The target is a UPF0506 domain-containing protein from Schistosoma.

Target sequence: MCSYLTNYTLYFLFLITILLKMNYCCQKLGSPCTGTIFRRCCGALHCEYDMLGAGTCQNCIRSNYACMKNSQCCSKYCKFLVCV

Starting minibinder sequence: MKEIEKLAKKDPKLGQRFMLFIYMRRNGEEPEGSEEEYMEFFREIIEAFKEIGVSPKIIEELYEAYNKRDKEKIAEILLKLA

Predicted starting complex, target first:
């Protein structure tokens, strides 16, 4: 009896822990992102920042948004930390 | 941290560019660009910091370095503000 109830409680707590750790998974297209590994974009997606340290994951970064590399920009041209 | 937050509140895109500049410099990297692109970016940053009320002494130091086109001195001062 006690072990049965304890098993459900431990299982539920374990599932909650797993769900909390899923917040460390990469962010999909259109999802919120930051510059941290906890909110990084999946694969070839790039974080398009619209406020300090926060943005949305995009296939490419639009013109006049901040960038670090040419490959991040839709234009493929990152002109001194801003996409052309 | 307070100054970059004020900058980002006034101009979010410029604030994010500044954050990336600081991040790259702290990691020993440098944004690709011409000297004129560097100086234009620094001018935009200095003007924005002046408008948000950064110490007049620091602004004077930044403009003095800017007029000498001393990119490394400007970067040094900006890294201290970040």
């Amino acid at each position: 009896m006690c072990s049965y109830l304890t098993n459900y409680t431990l299982y539920f707590l374990f599932l909650i822990t797993i769900l909390l750790k899923m917040n460390y998974c990469c962010q999909k297209l259109g999802s919120p992102c930051t510059g941290t590994i906890f909110r990084r974009c999946c694969g070839a997606l790039h974080c398009e920042y619209d406020m300090l340290g926060a943005g949305t994951c995009q296939n490419c970064i639009r013109s006049n948004y901040a960038c670090m590399k040419n490959s991040q920009c839709c234009s493929k041209y990152c002109k001194f930390l801003v996409c052309v | 941290m307070k100054e970059i937050e004020k900058l980002a509140k006034k101009d979010p895109k410029l604030g994010q560019r500044f954050m990336l500049f600081i991040y790259m410099r702290r990691n020993g990297e440098e944004p690709e660009g011409s000297e004129e692109e560097y100086m234009e970016f620094f001018r935009e940053i200095i003007e924005a910091f002046k408008e948000i009320g950064v110490s007049p002494k620091i602004i004077e130091e930044l403009y003095e370095a800017y007029n000498k086109r001393d990119k490394e001195k400007i970067a040094e001062i900006l890294l201290k503000l970040a």

All structures and binding effects described here are computed predictions, and none has been measured.

## G15A

G15A, in the binder's helix 2, scores level with the starting design, which remains the template, the best design so far. Glycine and alanine both only graze target L52, so the added methyl group finds little to bury.

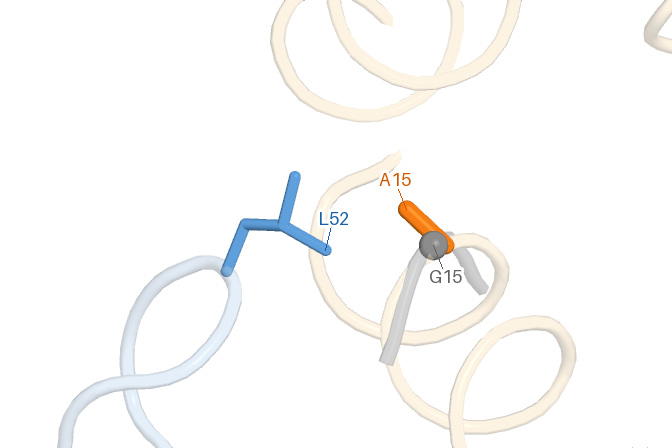
G15A beside target L52, with the old side chain in gray, the new one in orange and the target in blue. Each close-up shows one of several predicted models, with close polar atoms joined by dashes; some don't hold up in repeat predictions, and the text doesn't count them.

## K10Y+K13L+F42Y

K10Y+K13L+F42Y brings a predicted gain and becomes the template. In helix 2, K13 only brushes target N64, whereas L13 packs against target Y65, A66 and V82. Positions 10 (helix 1) and 42 (helix 3) make no lasting contact before or after. Elsewhere, binder Q16 gains a hydrogen bond to the backbone of target D50, while binder I4, A8 and M19 release target L52. Leucine suits its largely nonpolar surroundings, but no mutant isolates its contribution.

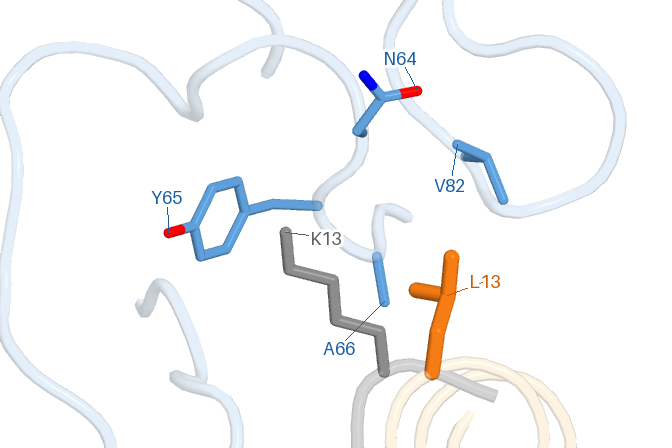
K13L with target N64, Y65, A66 and V82.

## L20M

The calculation is indifferent to L20M, in helix 2, and leucine stays. L20 rests on target A66, C67 and M68; methionine keeps these partners and also reaches target Y49. A flexible hydrophobic chain appears to fill the site about equally well.

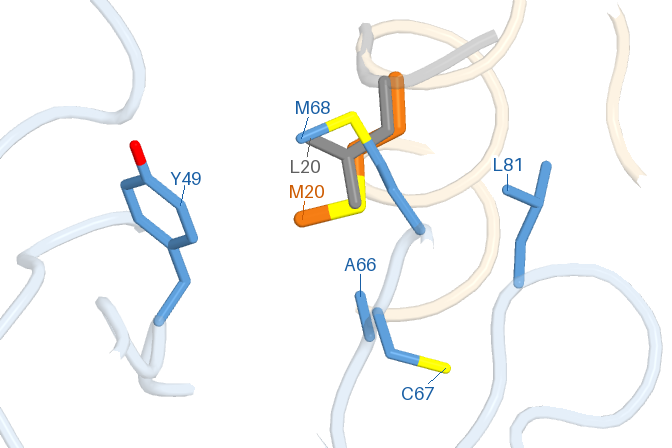
L20M with target Y49, A66, C67, M68 and L81.

## F21V

F21V, also in helix 2, gives a large predicted loss. Valine packs against target L81, which phenylalanine only skims, but binder F41 loses its own contact with L81. The aromatic ring may matter as a support for neighboring binder side chains, a role its direct contact would not reveal.

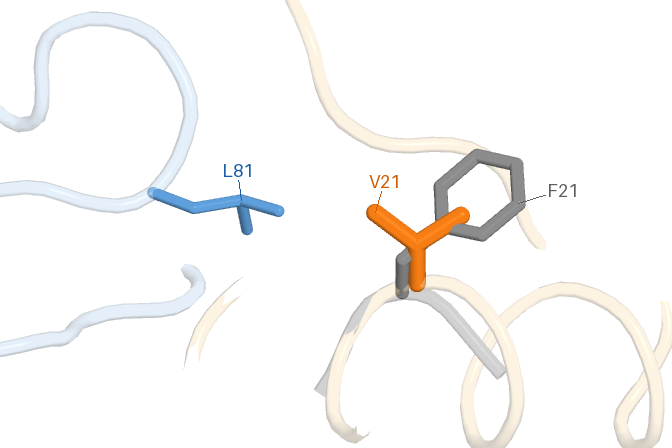
F21V beside target L81.

## Q16Y

Q16Y, in helix 2, is strongly disfavored by the calculation. Glutamine packs on target Y49 and hydrogen-bonds to the backbone of target D50. Tyrosine gives up that bond and lies against Y49 and target A66. Its rigid ring may be too bulky for this space.

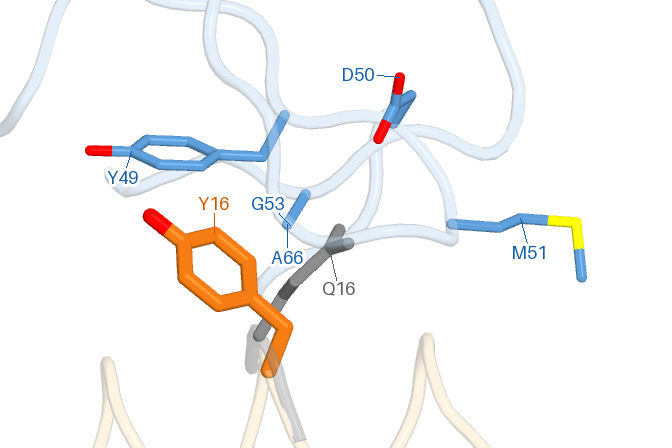
Q16Y with target Y49, D50, M51, G53 and A66.

## Q16T

Q16T scores above the template and replaces it. Like tyrosine, threonine drops the D50 hydrogen bond and touches target Y49 and A66, so the difference probably lies in size. The compact side chain may let the helices settle more snugly: binder I4 and A8 regain target L52 and binder M19 reaches Y49, although binder P12 leaves target M51.

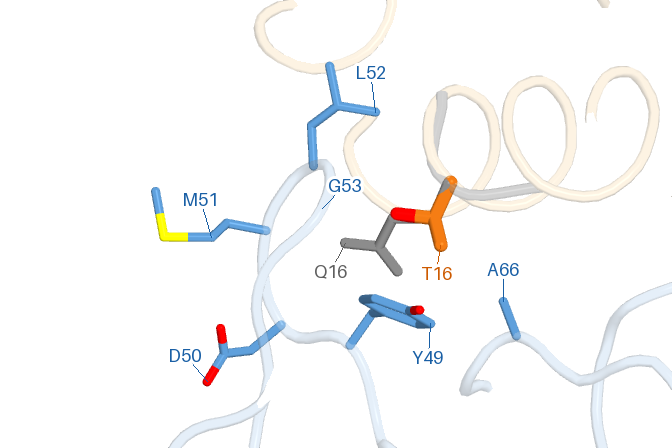
Q16T with target Y49, D50, M51, L52, G53 and A66.

## S55D

S55D, in a binder loop, produces no predicted change and is not retained. Neither serine nor aspartate stays in touch with the target, so the new charge has no partner there.

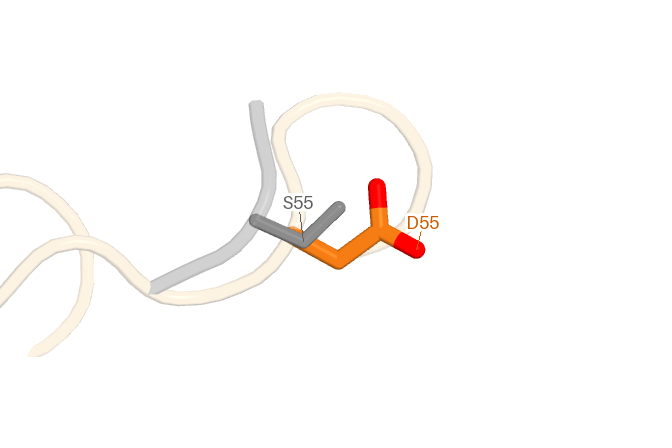
S55D, with no target residue near enough to draw.

## E60D

E60D, in helix 4, scores about the same as the template, which stands. The mutation shortens an acidic side chain that lies away from the target in both forms.

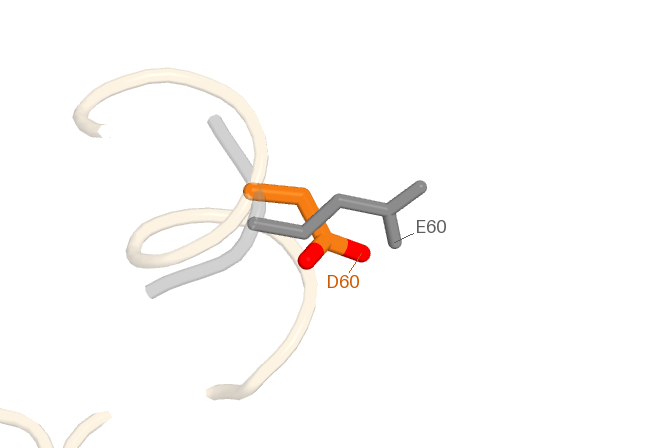
E60D, with no target residue in range.

## R17K

A predicted loss follows R17K, in helix 2. Arginine hydrogen-bonds to the backbone of target F80 and packs on target L81. Lysine lies against L81 and target V82 without that bond, and helix 1 loses target L52. Since the charge is conserved, arginine's reach and hydrogen-bonding geometry are probably what count.

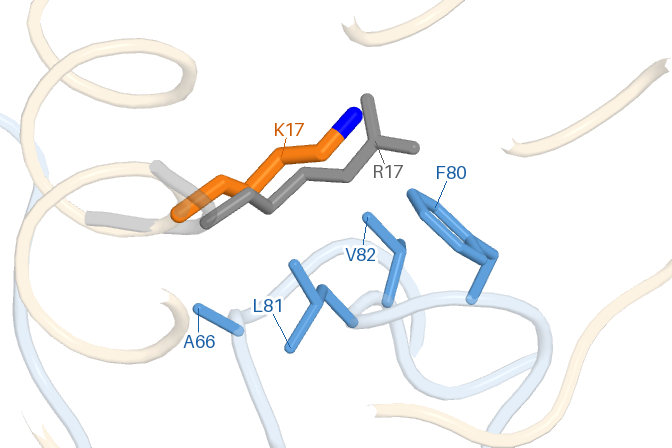
R17K with target A66, F80, L81 and V82.

## A8Y+F21V+G33L

A8Y+F21V+G33L scores far below the template. No reliable binding arrangement emerges, leaving the new contacts unknown. In the template, A8 of helix 1 packs on target L52, F21 grazes target L81, and loop residue G33 grazes target F80. F21V was already costly alone, so the two enlargements cannot be judged separately.

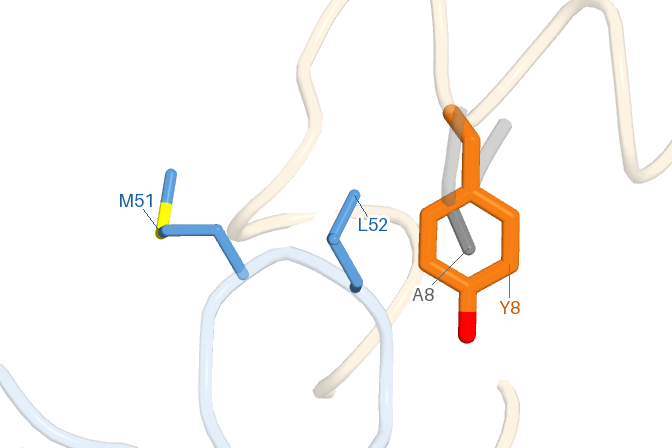
A8Y with target M51 and L52.

## L20K

The calculation strongly disfavors L20K. Lysine keeps leucine's partners, target A66, C67 and M68, and adds target Y49, while helix 1 releases target L52. Methionine reached the same residues without penalty, which points to the cost of placing a charge on this nonpolar patch.

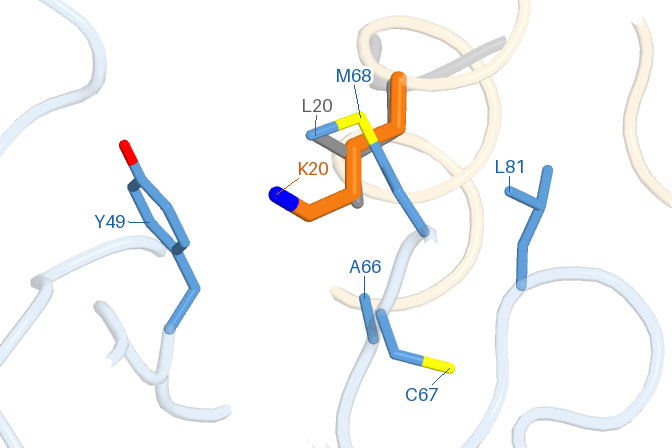
L20K with target Y49, A66, C67, M68 and L81.

## L20Y

L20Y carries a large predicted loss. Tyrosine meets target A66, C67 and M68 just as leucine does, but the surroundings shift: binder I4 and A8 leave target L52, and binder L13 leaves target V82. The site seems to accept leucine or methionine far more readily than a broad ring with a polar tip.

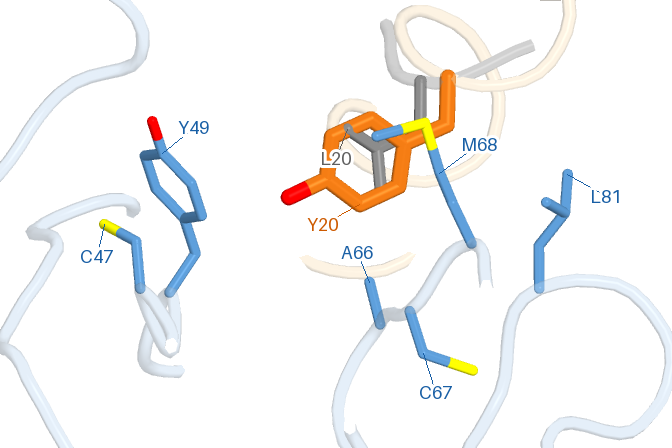
L20Y with target C47, Y49, A66, C67, M68 and L81.

## M19D+M24K+Y38W

M19D+M24K+Y38W falls far below the template in the calculation and yields no dependable model of the complex. In the template's helix 2, M19 covers target Y49, L52 and G53, and M24 meets target M68; Y38 of helix 3 rests on target F80. Turning both methionines into charged residues plausibly spoils hydrophobic packing, but the effect cannot be separated from that of the larger ring at 38.

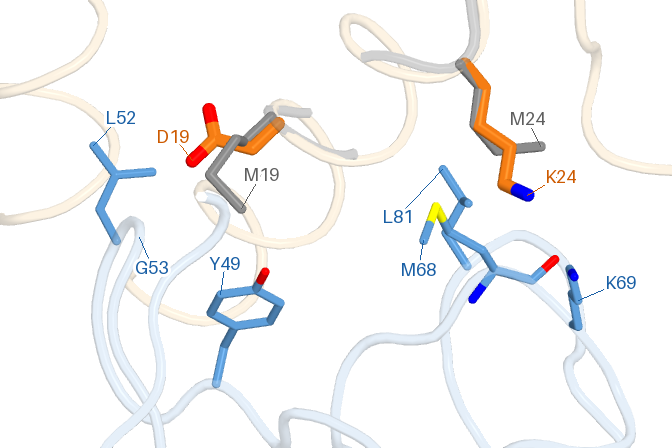
M24K and M19D, laid onto the template's pose, with target Y49, L52, G53, M68, K69 and L81.

## E37P

For E37P, in helix 3, the result is a large predicted loss. Glutamate packs on target F80, whereas proline touches target K79, and helix 1 loses target L52. Proline lacks a backbone NH and may distort the helix; it also removes a negative charge near K79.

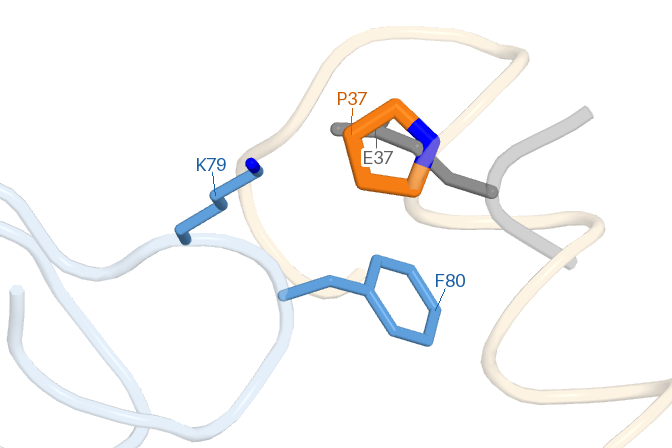
E37P with target K79 and F80.

## A8K+R17Q+L20V

A8K+R17Q+L20V is heavily disfavored by the calculation, which cannot place the binder with confidence. The mutations put a charge where A8 meets target L52, remove the arginine that bonds to the backbone of target F80, and shorten the leucine on target A66, C67 and M68. Any of these could contribute.

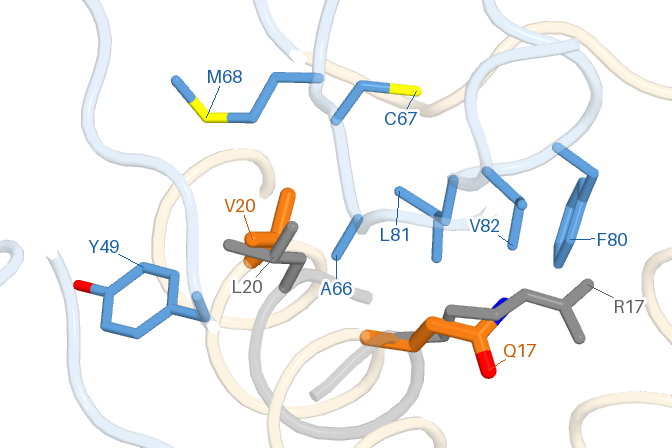
L20V and R17Q with target Y49, A66, C67, M68, F80, L81 and V82.

## Y38E

Y38E, in helix 3, is favored by the calculation and becomes the template. Glutamate packs against target F80, as tyrosine did. Binder E37 leaves F80, but binder F21 now reaches it, and binder R17 adds a hydrogen bond to the backbone of target L81 and packing on target V82. Removing the ring may give these neighbors room, and an acidic group could suit the nearby target K79, although no salt bridge is seen.

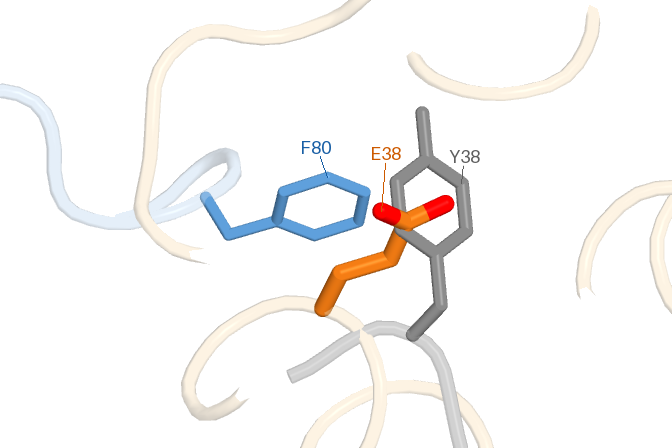
Y38E beside target F80.

## E32P

E32P, in the loop before helix 3, scores on a par with the template and is not adopted. Glutamate packs on target K69 and N70 and hydrogen-bonds to N70. Proline loses the bonding to N70 but extends the packing to target M68 and C78, perhaps an even exchange. Both keep a backbone-to-backbone hydrogen bond with target F80.

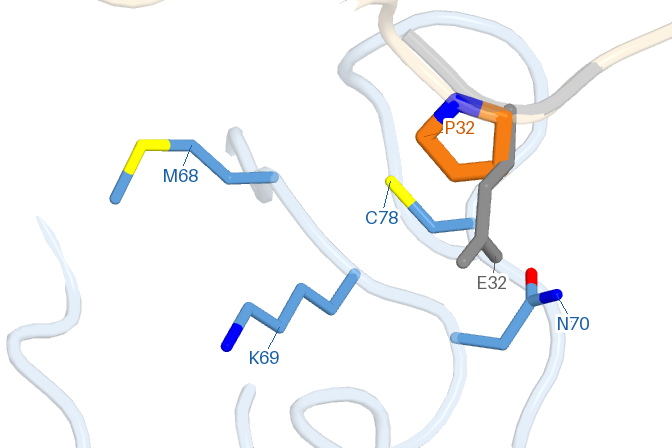
E32P with target M68, K69, N70 and C78.

## The resulting design

The best design carries K10Y+K13L+Q16T+Y38E+F42Y. It scores far above the starting design, and its interface is predicted with confidence.

Final sequence: MKEIEKLAKYDPLLGTRFMLFIYMRRNGEEPEGSEEEEMEFYREIIEAFKEIGVSPKIIEELYEAYNKRDKEKIAEILLKLA

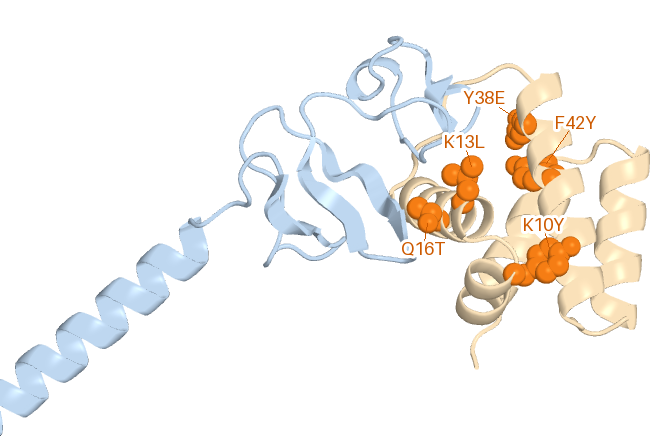
The final complex, with the target in pale blue, the binder in pale orange and the side chains that differ from the start as orange spheres.

## What the target asks of a binder

The predictions favor a largely hydrophobic face on binder helix 2. Position 20 does best with leucine or methionine against target A66, C67 and M68, and position 16 with a compact threonine against target Y49 and A66. Arginine is preferred over lysine at 17, where it bonds to the backbone of target F80 and L81, and phenylalanine over valine at 21. Leucine at 13 fits against target Y65, A66 and V82, though it was tested only in combination.

Around this core, the modelled interface uses binder I4, A8 and M19 on target L52, binder Y23 and M24 on target M68, and binder P31 and F41 on target F80 and L81. The backbone of binder position 32 pairs with that of F80, with either glutamate or proline. Glutamate is favored over tyrosine at 38, and binder E37 ends up against target K79, hydrogen-bonded to target Y77.

The calculations argue against tyrosine at 16 or 20, lysine at 20 and proline at 37, and less directly against charges at 19 and 24. Touching more target residues is not enough to improve predicted binding: the side chain must also suit the site in size and polarity.